# Fitting a nanobody to a UPF0033 domain

An isoleucine on one of the target's helices sat at the heart of this site, with a methionine close by. The target was a UPF0033 domain-containing protein from Emcibacteraceae, and the binder was a nanobody (VHH).

Target sequence: MKVNNPADVAGGKSAPLDLDVRGHKCPIPILRLRRCLEGQAAGTYIRITATDPMTQIDIPHFCQQAGHMLIEQTEIGENLYFLIKKTGD

Starting nanobody: QVQLVESGGGLVQAGGSLRLSCAASGITGIIILSGWYRQAPGKERELVAGIDYRRGAPYYADSVKGRFTISRDNAKNTVYLQMNSLKPEDTAVYYCAALIREGGYIVYWGQGTQVTVSS

The predicted pose of the binder on its target:
Amino acid sequence: MKVNNPADVAGGKSAPLDLDVRGHKCPIPILRLRRCLEGQAAGTYIRITATDPMTQIDIPHFCQQAGHMLIEQTEIGENLYFLIKKTGD
Amino acid sequence: QVQLVESGGGLVQAGGSLRLSCAASGITGIIILSGWYRQAPGKERELVAGIDYRRGAPYYADSVKGRFTISRDNAKNTVYLQMNSLKPEDTAVYYCAALIREGGYIVYWGQGTQVTVSS
Repeated sequence: MKVNNPADVAGGKSAPLDLDVRGHKCPIPILRLRRCLEGQAAGTYIRITATDPMTQIDIPHFCQQAGHMLIEQTEIGENLYFLIKKTGD
Repeated sequence: QVQLVESGGGLVQAGGSLRLSCAASGITGIIILSGWYRQAPGKERELVAGIDYRRGAPYYADSVKGRFTISRDNAKNTVYLQMNSLKPEDTAVYYCAALIREGGYIVYWGQGTQVTVSS
């Protein structure tokens, strides 16, 4: 399944898609992540930037339930960064 | 190994109150934040209330604001959910979750406690 990101159209998944949900609070970050992933092929990497502390539970839980991989999770200042890989549909 | 154990669930009439507890044991790292989630039959698990241990400021879902209060006792590694003015719509299995730093960030879940609110 193809996505509109130019890197994905070029046949590579080398660059992660960026999803910026800073300033949004539960449940909006998860709703946006879910919608973003619906358009992506398995193997796509998504880089998420958030500020709601509850994303630190919500995003790992979503990944666990949906079967996606949580590759990285870091906090720098008030910003929260997640790297996930969409696995099988 | 980390275990989260919920207690305090049960059957209560609408308008009543319950207090849930979530006791954490076996912790070798630092609890970063805790939350209460609930899942009604046929629905997805949803966040009810959360607390960030660094800032202490609680978070509440709109459906429970003003009725539920999350709090914690650091000495006992226990988090509480005081549920007041209960409605039948609050009927669900309630789960506690904690984000714990043990080299990496790991989310732990309890097994759940049933809350049933009768009309």

All structures and outcomes here are model predictions, plausible but untested. Numbering is sequential along each chain, not an antibody scheme, and residues are the binder's unless called the target's.

Initially, L33, Y37, A97, V107 and W109 surrounded that isoleucine, target I57. Each mutant was built on, and compared with, the best design so far: the baseline.

## 1. Y59F/V107I

Y59 in CDR2 had no steady target contact, while V107 in CDR3 rested against target I57. Predicted binding was far weaker than the baseline's. No reliable pose emerged. Isoleucine may have crowded target I57, but the lost tyrosine hydroxyl could also have mattered.

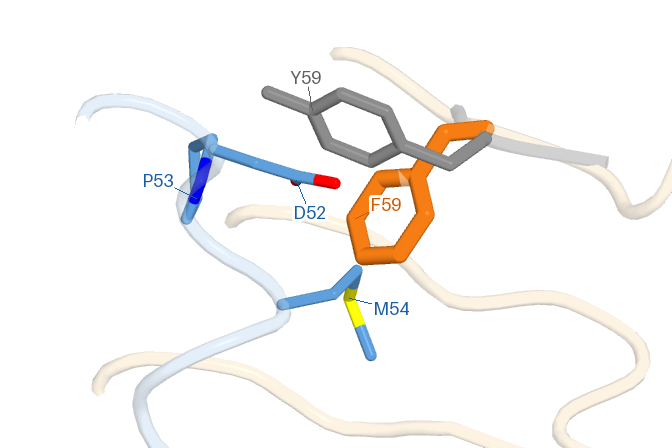
Y59F overlaid on the earlier pose near target D52, P53 and M54, with the old side chain gray, the new orange and target residues blue. Only one of the repeated predictions is pictured each time, with dashes for its possible hydrogen bonds; the description keeps to bonds found in a majority of the models.

## 2. Y105L

Y105 in CDR3 only grazed target E75. Leucine was a predicted improvement for binding. It brushed target Q56 and Q73 instead, so perhaps a smaller, flexible side chain fitted this edge better. Y105L joined the baseline.

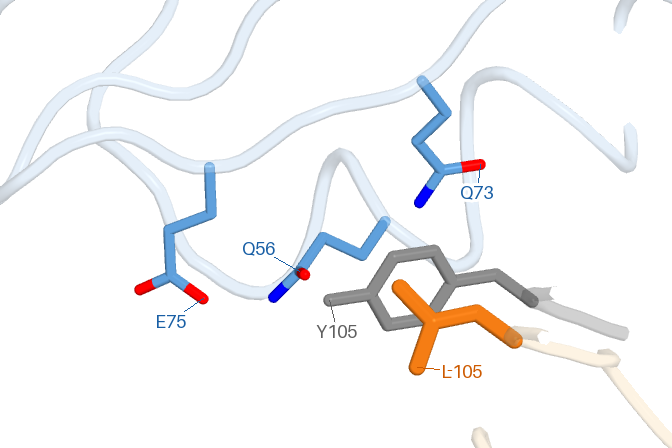
Y105L with target Q56, Q73 and E75.

## 3. S34T/G35T

Both CDR1 residues lay lightly against target M54. The mutant showed a large loss in computed affinity. The model could not place it confidently, possibly because two β-branched side chains needed more room than was available.

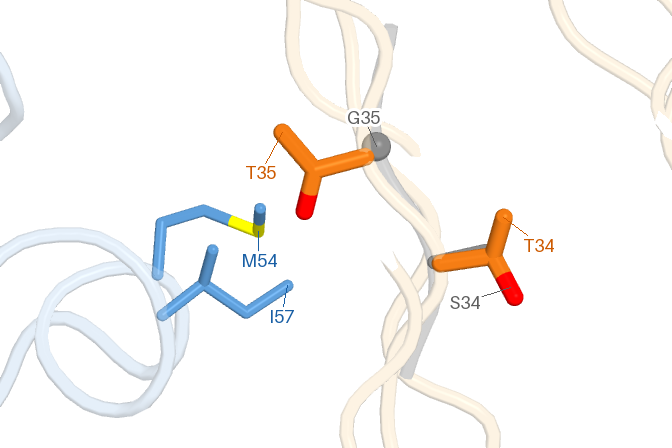
S34T/G35T overlaid on the earlier pose near target M54 and I57.

## 4. G35P/D52L

G35 skimmed target M54, and the binder's D52 in CDR2 skimmed target P53. Modelled binding fell far below the baseline's, with no dependable pose. Proline may have distorted the backbone. Both replacements of G35 fared badly, though each had a companion mutation.

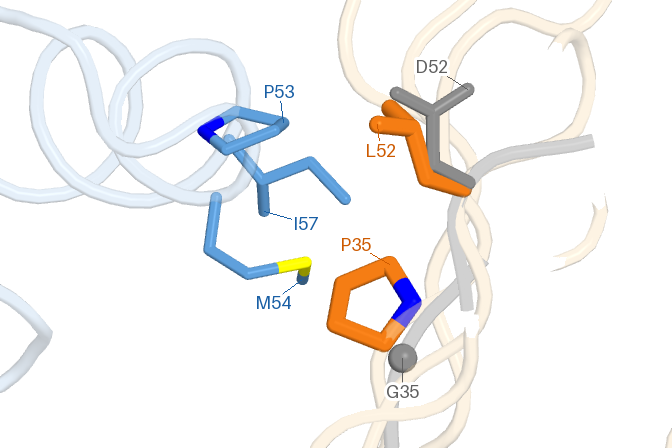
G35P/D52L overlaid on the earlier pose near target P53, M54 and I57.

## 5. S34N/I106T

S34 had marginal contact with target M54, and I106 in CDR3 had no lasting contact. The pair was predicted to be neutral and was not kept. N34 still grazed the methionine and T106 stayed clear, suggesting both positions tolerated these small polar residues.

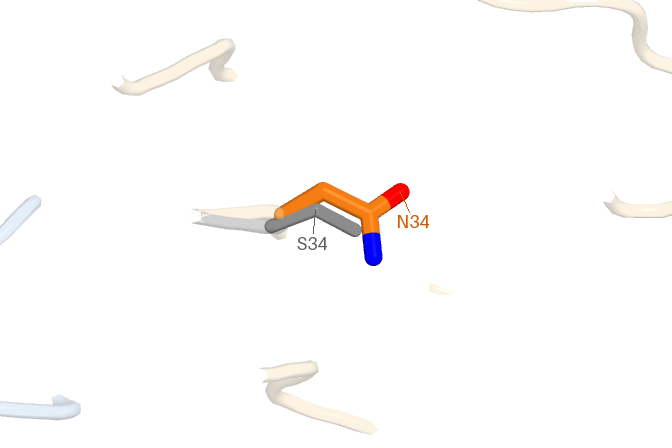
S34N, with no target residue close enough to draw.

## 6. G56D/I106T

Neither G56 in CDR2 nor I106 engaged the target consistently. Computed affinity was about unchanged, so the baseline stayed. The replacements found no partners either, which probably explains why the added charge mattered little.

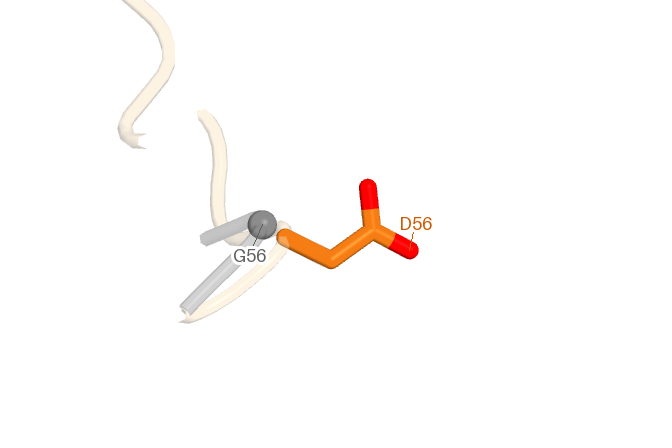
G56D, with no target residue within drawing range.

## 7. R55Q/Y59K

In this baseline's CDR2, R55 formed a salt bridge with target E78, and Y59 hydrogen-bonded to the backbone of target C26. Predicted binding was level with the baseline's, which remained in place. Q55 lost contact, but K59 paired with target D52, so one salt bridge may have compensated for the other.

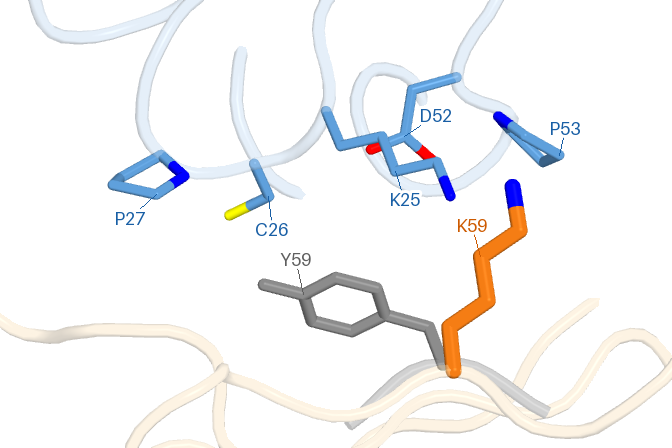
Y59K with target K25, C26, P27, D52 and P53.

## 8. S34Y/I51L

S34 and CDR2's I51 both sat at the fringe of target M54. Together the mutations were a predicted setback. Y34 made no more contact than serine, L51 fell away, and L33 lost its packing against target Q56. Either substitution might have nudged CDR1.

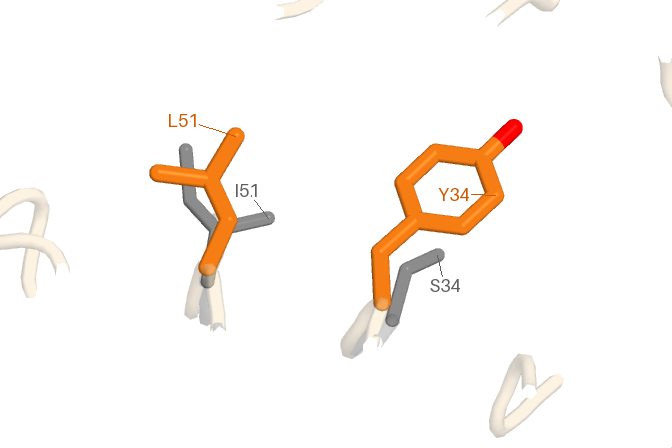
S34Y/I51L, with no target residue near enough to show.

## 9. S34I/L99G

S34 brushed target M54, while L99 in CDR3 leaned on target Q56. The mutant lost computed affinity. I34 stayed peripheral, and G99 merely grazed target I57. L105 took up packing against target Q56, but L33 lost target P53. Removing leucine's side chain plausibly left a gap.

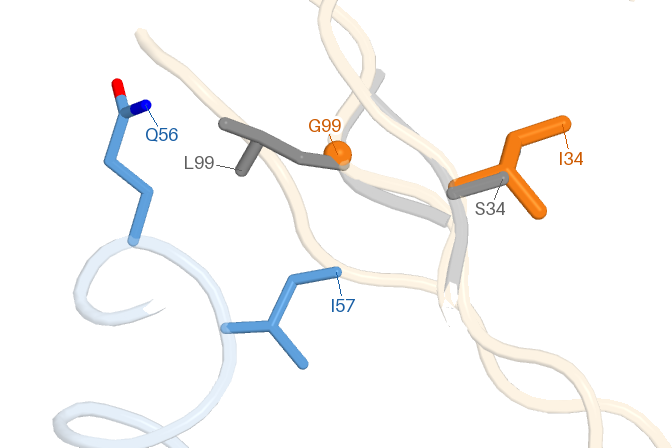
S34I/L99G with target Q56 and I57.

## 10. S34Q/R54D

S34 skimmed target M54, and R54 in CDR2 formed a salt bridge with target E75. Modelled binding was far weaker than the baseline's. Q34 remained marginal and D54 lost contact, although Y59 picked up target K25. The likeliest cause was putting an acid where a positive charge had met glutamate.

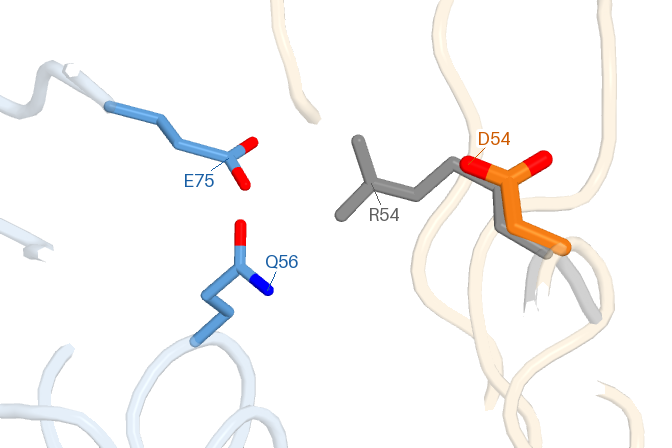
R54D with target Q56 and E75.

## 11. I30T/P58T

Neither I30 in CDR1 nor P58 in CDR2 held a steady target contact. The pair was a predicted improvement. The threonines made none either, but Y59 traded its hydrogen bond to target C26 for packing against target P53 and M54. Removing the adjacent proline may have let it settle there, though neither mutation was tested alone. Both entered the baseline.

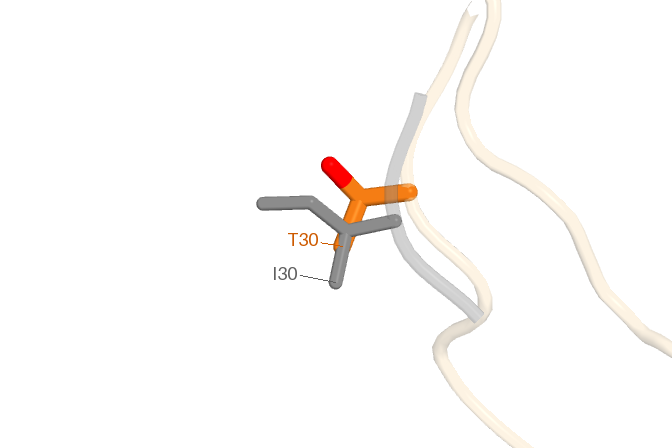
I30T, with no target residue close enough to draw.

## 12. R54K/L99F

R54 paired with target E75, and L99 now lay against target Q56 and I57. Computed affinity dropped sharply. F99 kept both partners, whereas K54 scarcely reached the glutamate. Arginine's longer reach may have been needed, but phenylalanine's bulk could also have hurt.

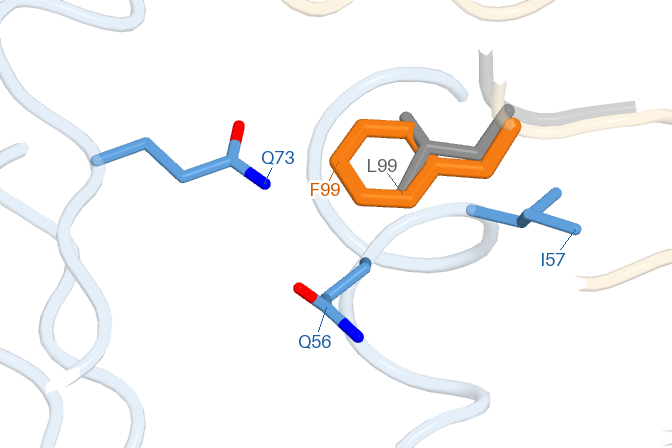
L99F with target Q56, I57 and Q73.

## 13. L33Y/Y59I

L33 in CDR1 covered target P53, M54 and I57, and Y59 shared the first two. Predicted binding was far below the baseline's. The pose shifted, leaving Y33 on target Q56 and I57, and I59 on target P53.

R54 gained a hydrogen bond to target Q73, and L99 reached target P60. However, E44 lost its salt bridge to target R34, L47 left target C26, V107 left target I57, and the binder's D52 approached the like-charged target E75. Tyrosine may have been too large for this central position.

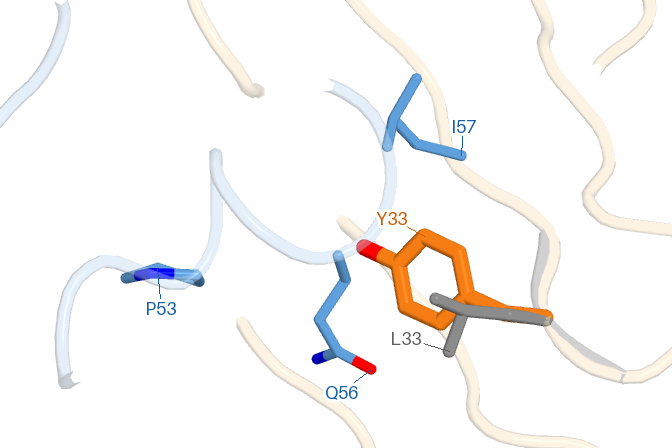
L33Y with target P53, Q56 and I57, the old binder overlaid on the new pose.

## 14. R55T/Y59L

R55 now formed a salt bridge with target E75, while Y59 rested on target P53 and M54. The mutations were a predicted setback. T55 lost contact, and L59 only brushed target K25 and D52. Losing the charge pair, the ring's packing or both could explain it.

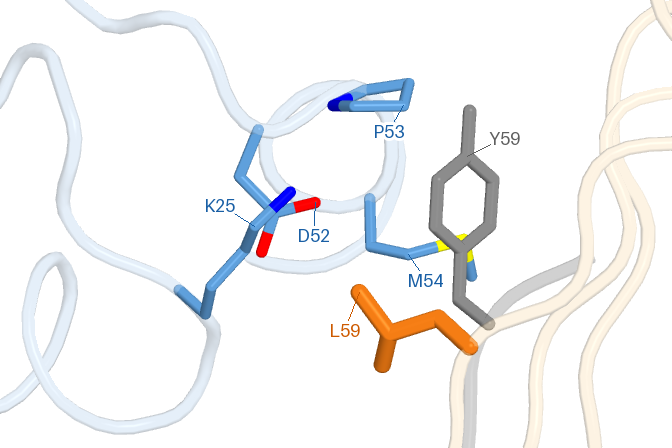
Y59L with target K25, D52, P53 and M54.

## 15. R55K/L99P

R55 paired with target E75, and L99 contacted target Q56 and I57. Computed affinity declined. P99 kept both partners and L105 settled against target Q56 and Q73, but K55 held no salt bridge. Lysine again seemed a poor stand-in for arginine, though proline may also have strained CDR3.

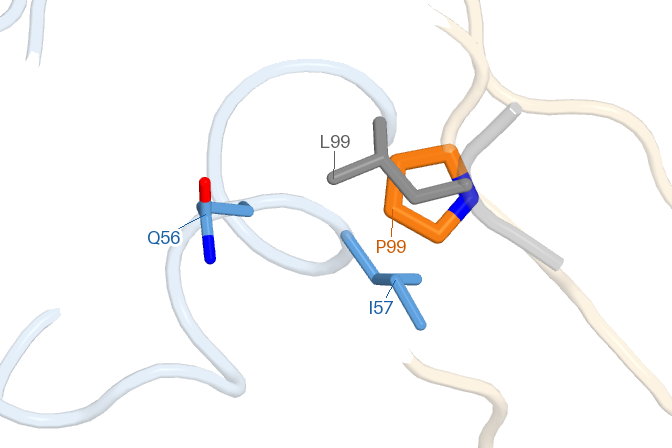
L99P with target Q56 and I57.

## 16. I32L/G56D

I32 in CDR1 and G56 both lacked steady target contacts. Modelled binding was stronger than the baseline's, and both mutations were kept. Neither new residue engaged the target, so contacts did not explain the gain. G56D had appeared in a neutral pair on an earlier baseline, which hinted at I32L without isolating it.

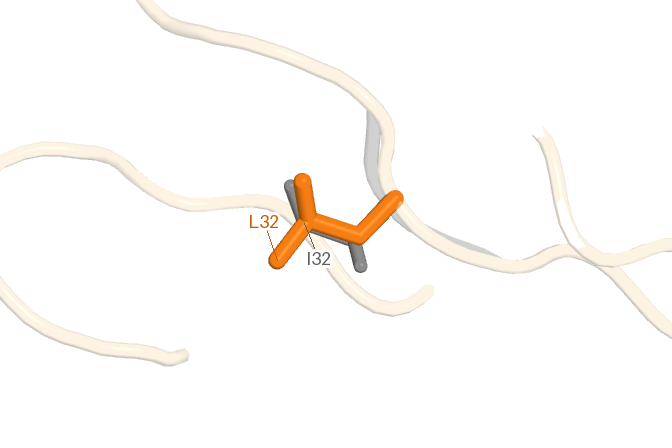
I32L, with no target residue near enough to show.

## What this target wants

The best design carried I30T/I32L/G56D/P58T/Y105L. It had a confidently modelled interface and was predicted to bind far better than the start.

Final nanobody: QVQLVESGGGLVQAGGSLRLSCAASGITGTILLSGWYRQAPGKERELVAGIDYRRDATYYADSVKGRFTISRDNAKNTVYLQMNSLKPEDTAVYYCAALIREGGLIVYWGQGTQVTVSS

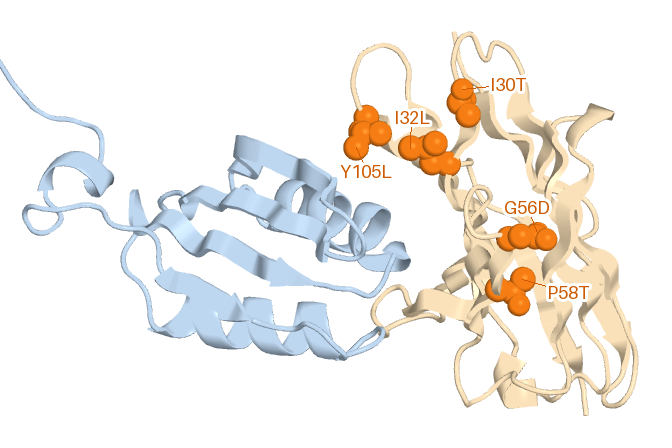
The final complex, with the target pale blue, the binder pale orange and side chains differing from the start as orange spheres.

The predictions favored hydrophobic cover for target I57: aliphatic L33, A97, L99 and V107, plus aromatic framework residues Y37 and W109. Y37 also hydrogen-bonded to target D58, and W109 met target H61. L33, L47 and Y59's ring covered target M54, and leucine was preferred to tyrosine at 105, beside target Q73.

Around that core, the favored design paired R54 and R55 with target E75, and E44 with target R34. Its other mutations lay outside the contact surface, where they may have shaped the loops.

The predictions argued against enlarging 33, 35 or 107, putting bulky or β-branched residues at 34, replacing L99, or giving up the arginines at target E75, even for lysine. These warnings all came from double mutants, so blame for any single position remains an inference.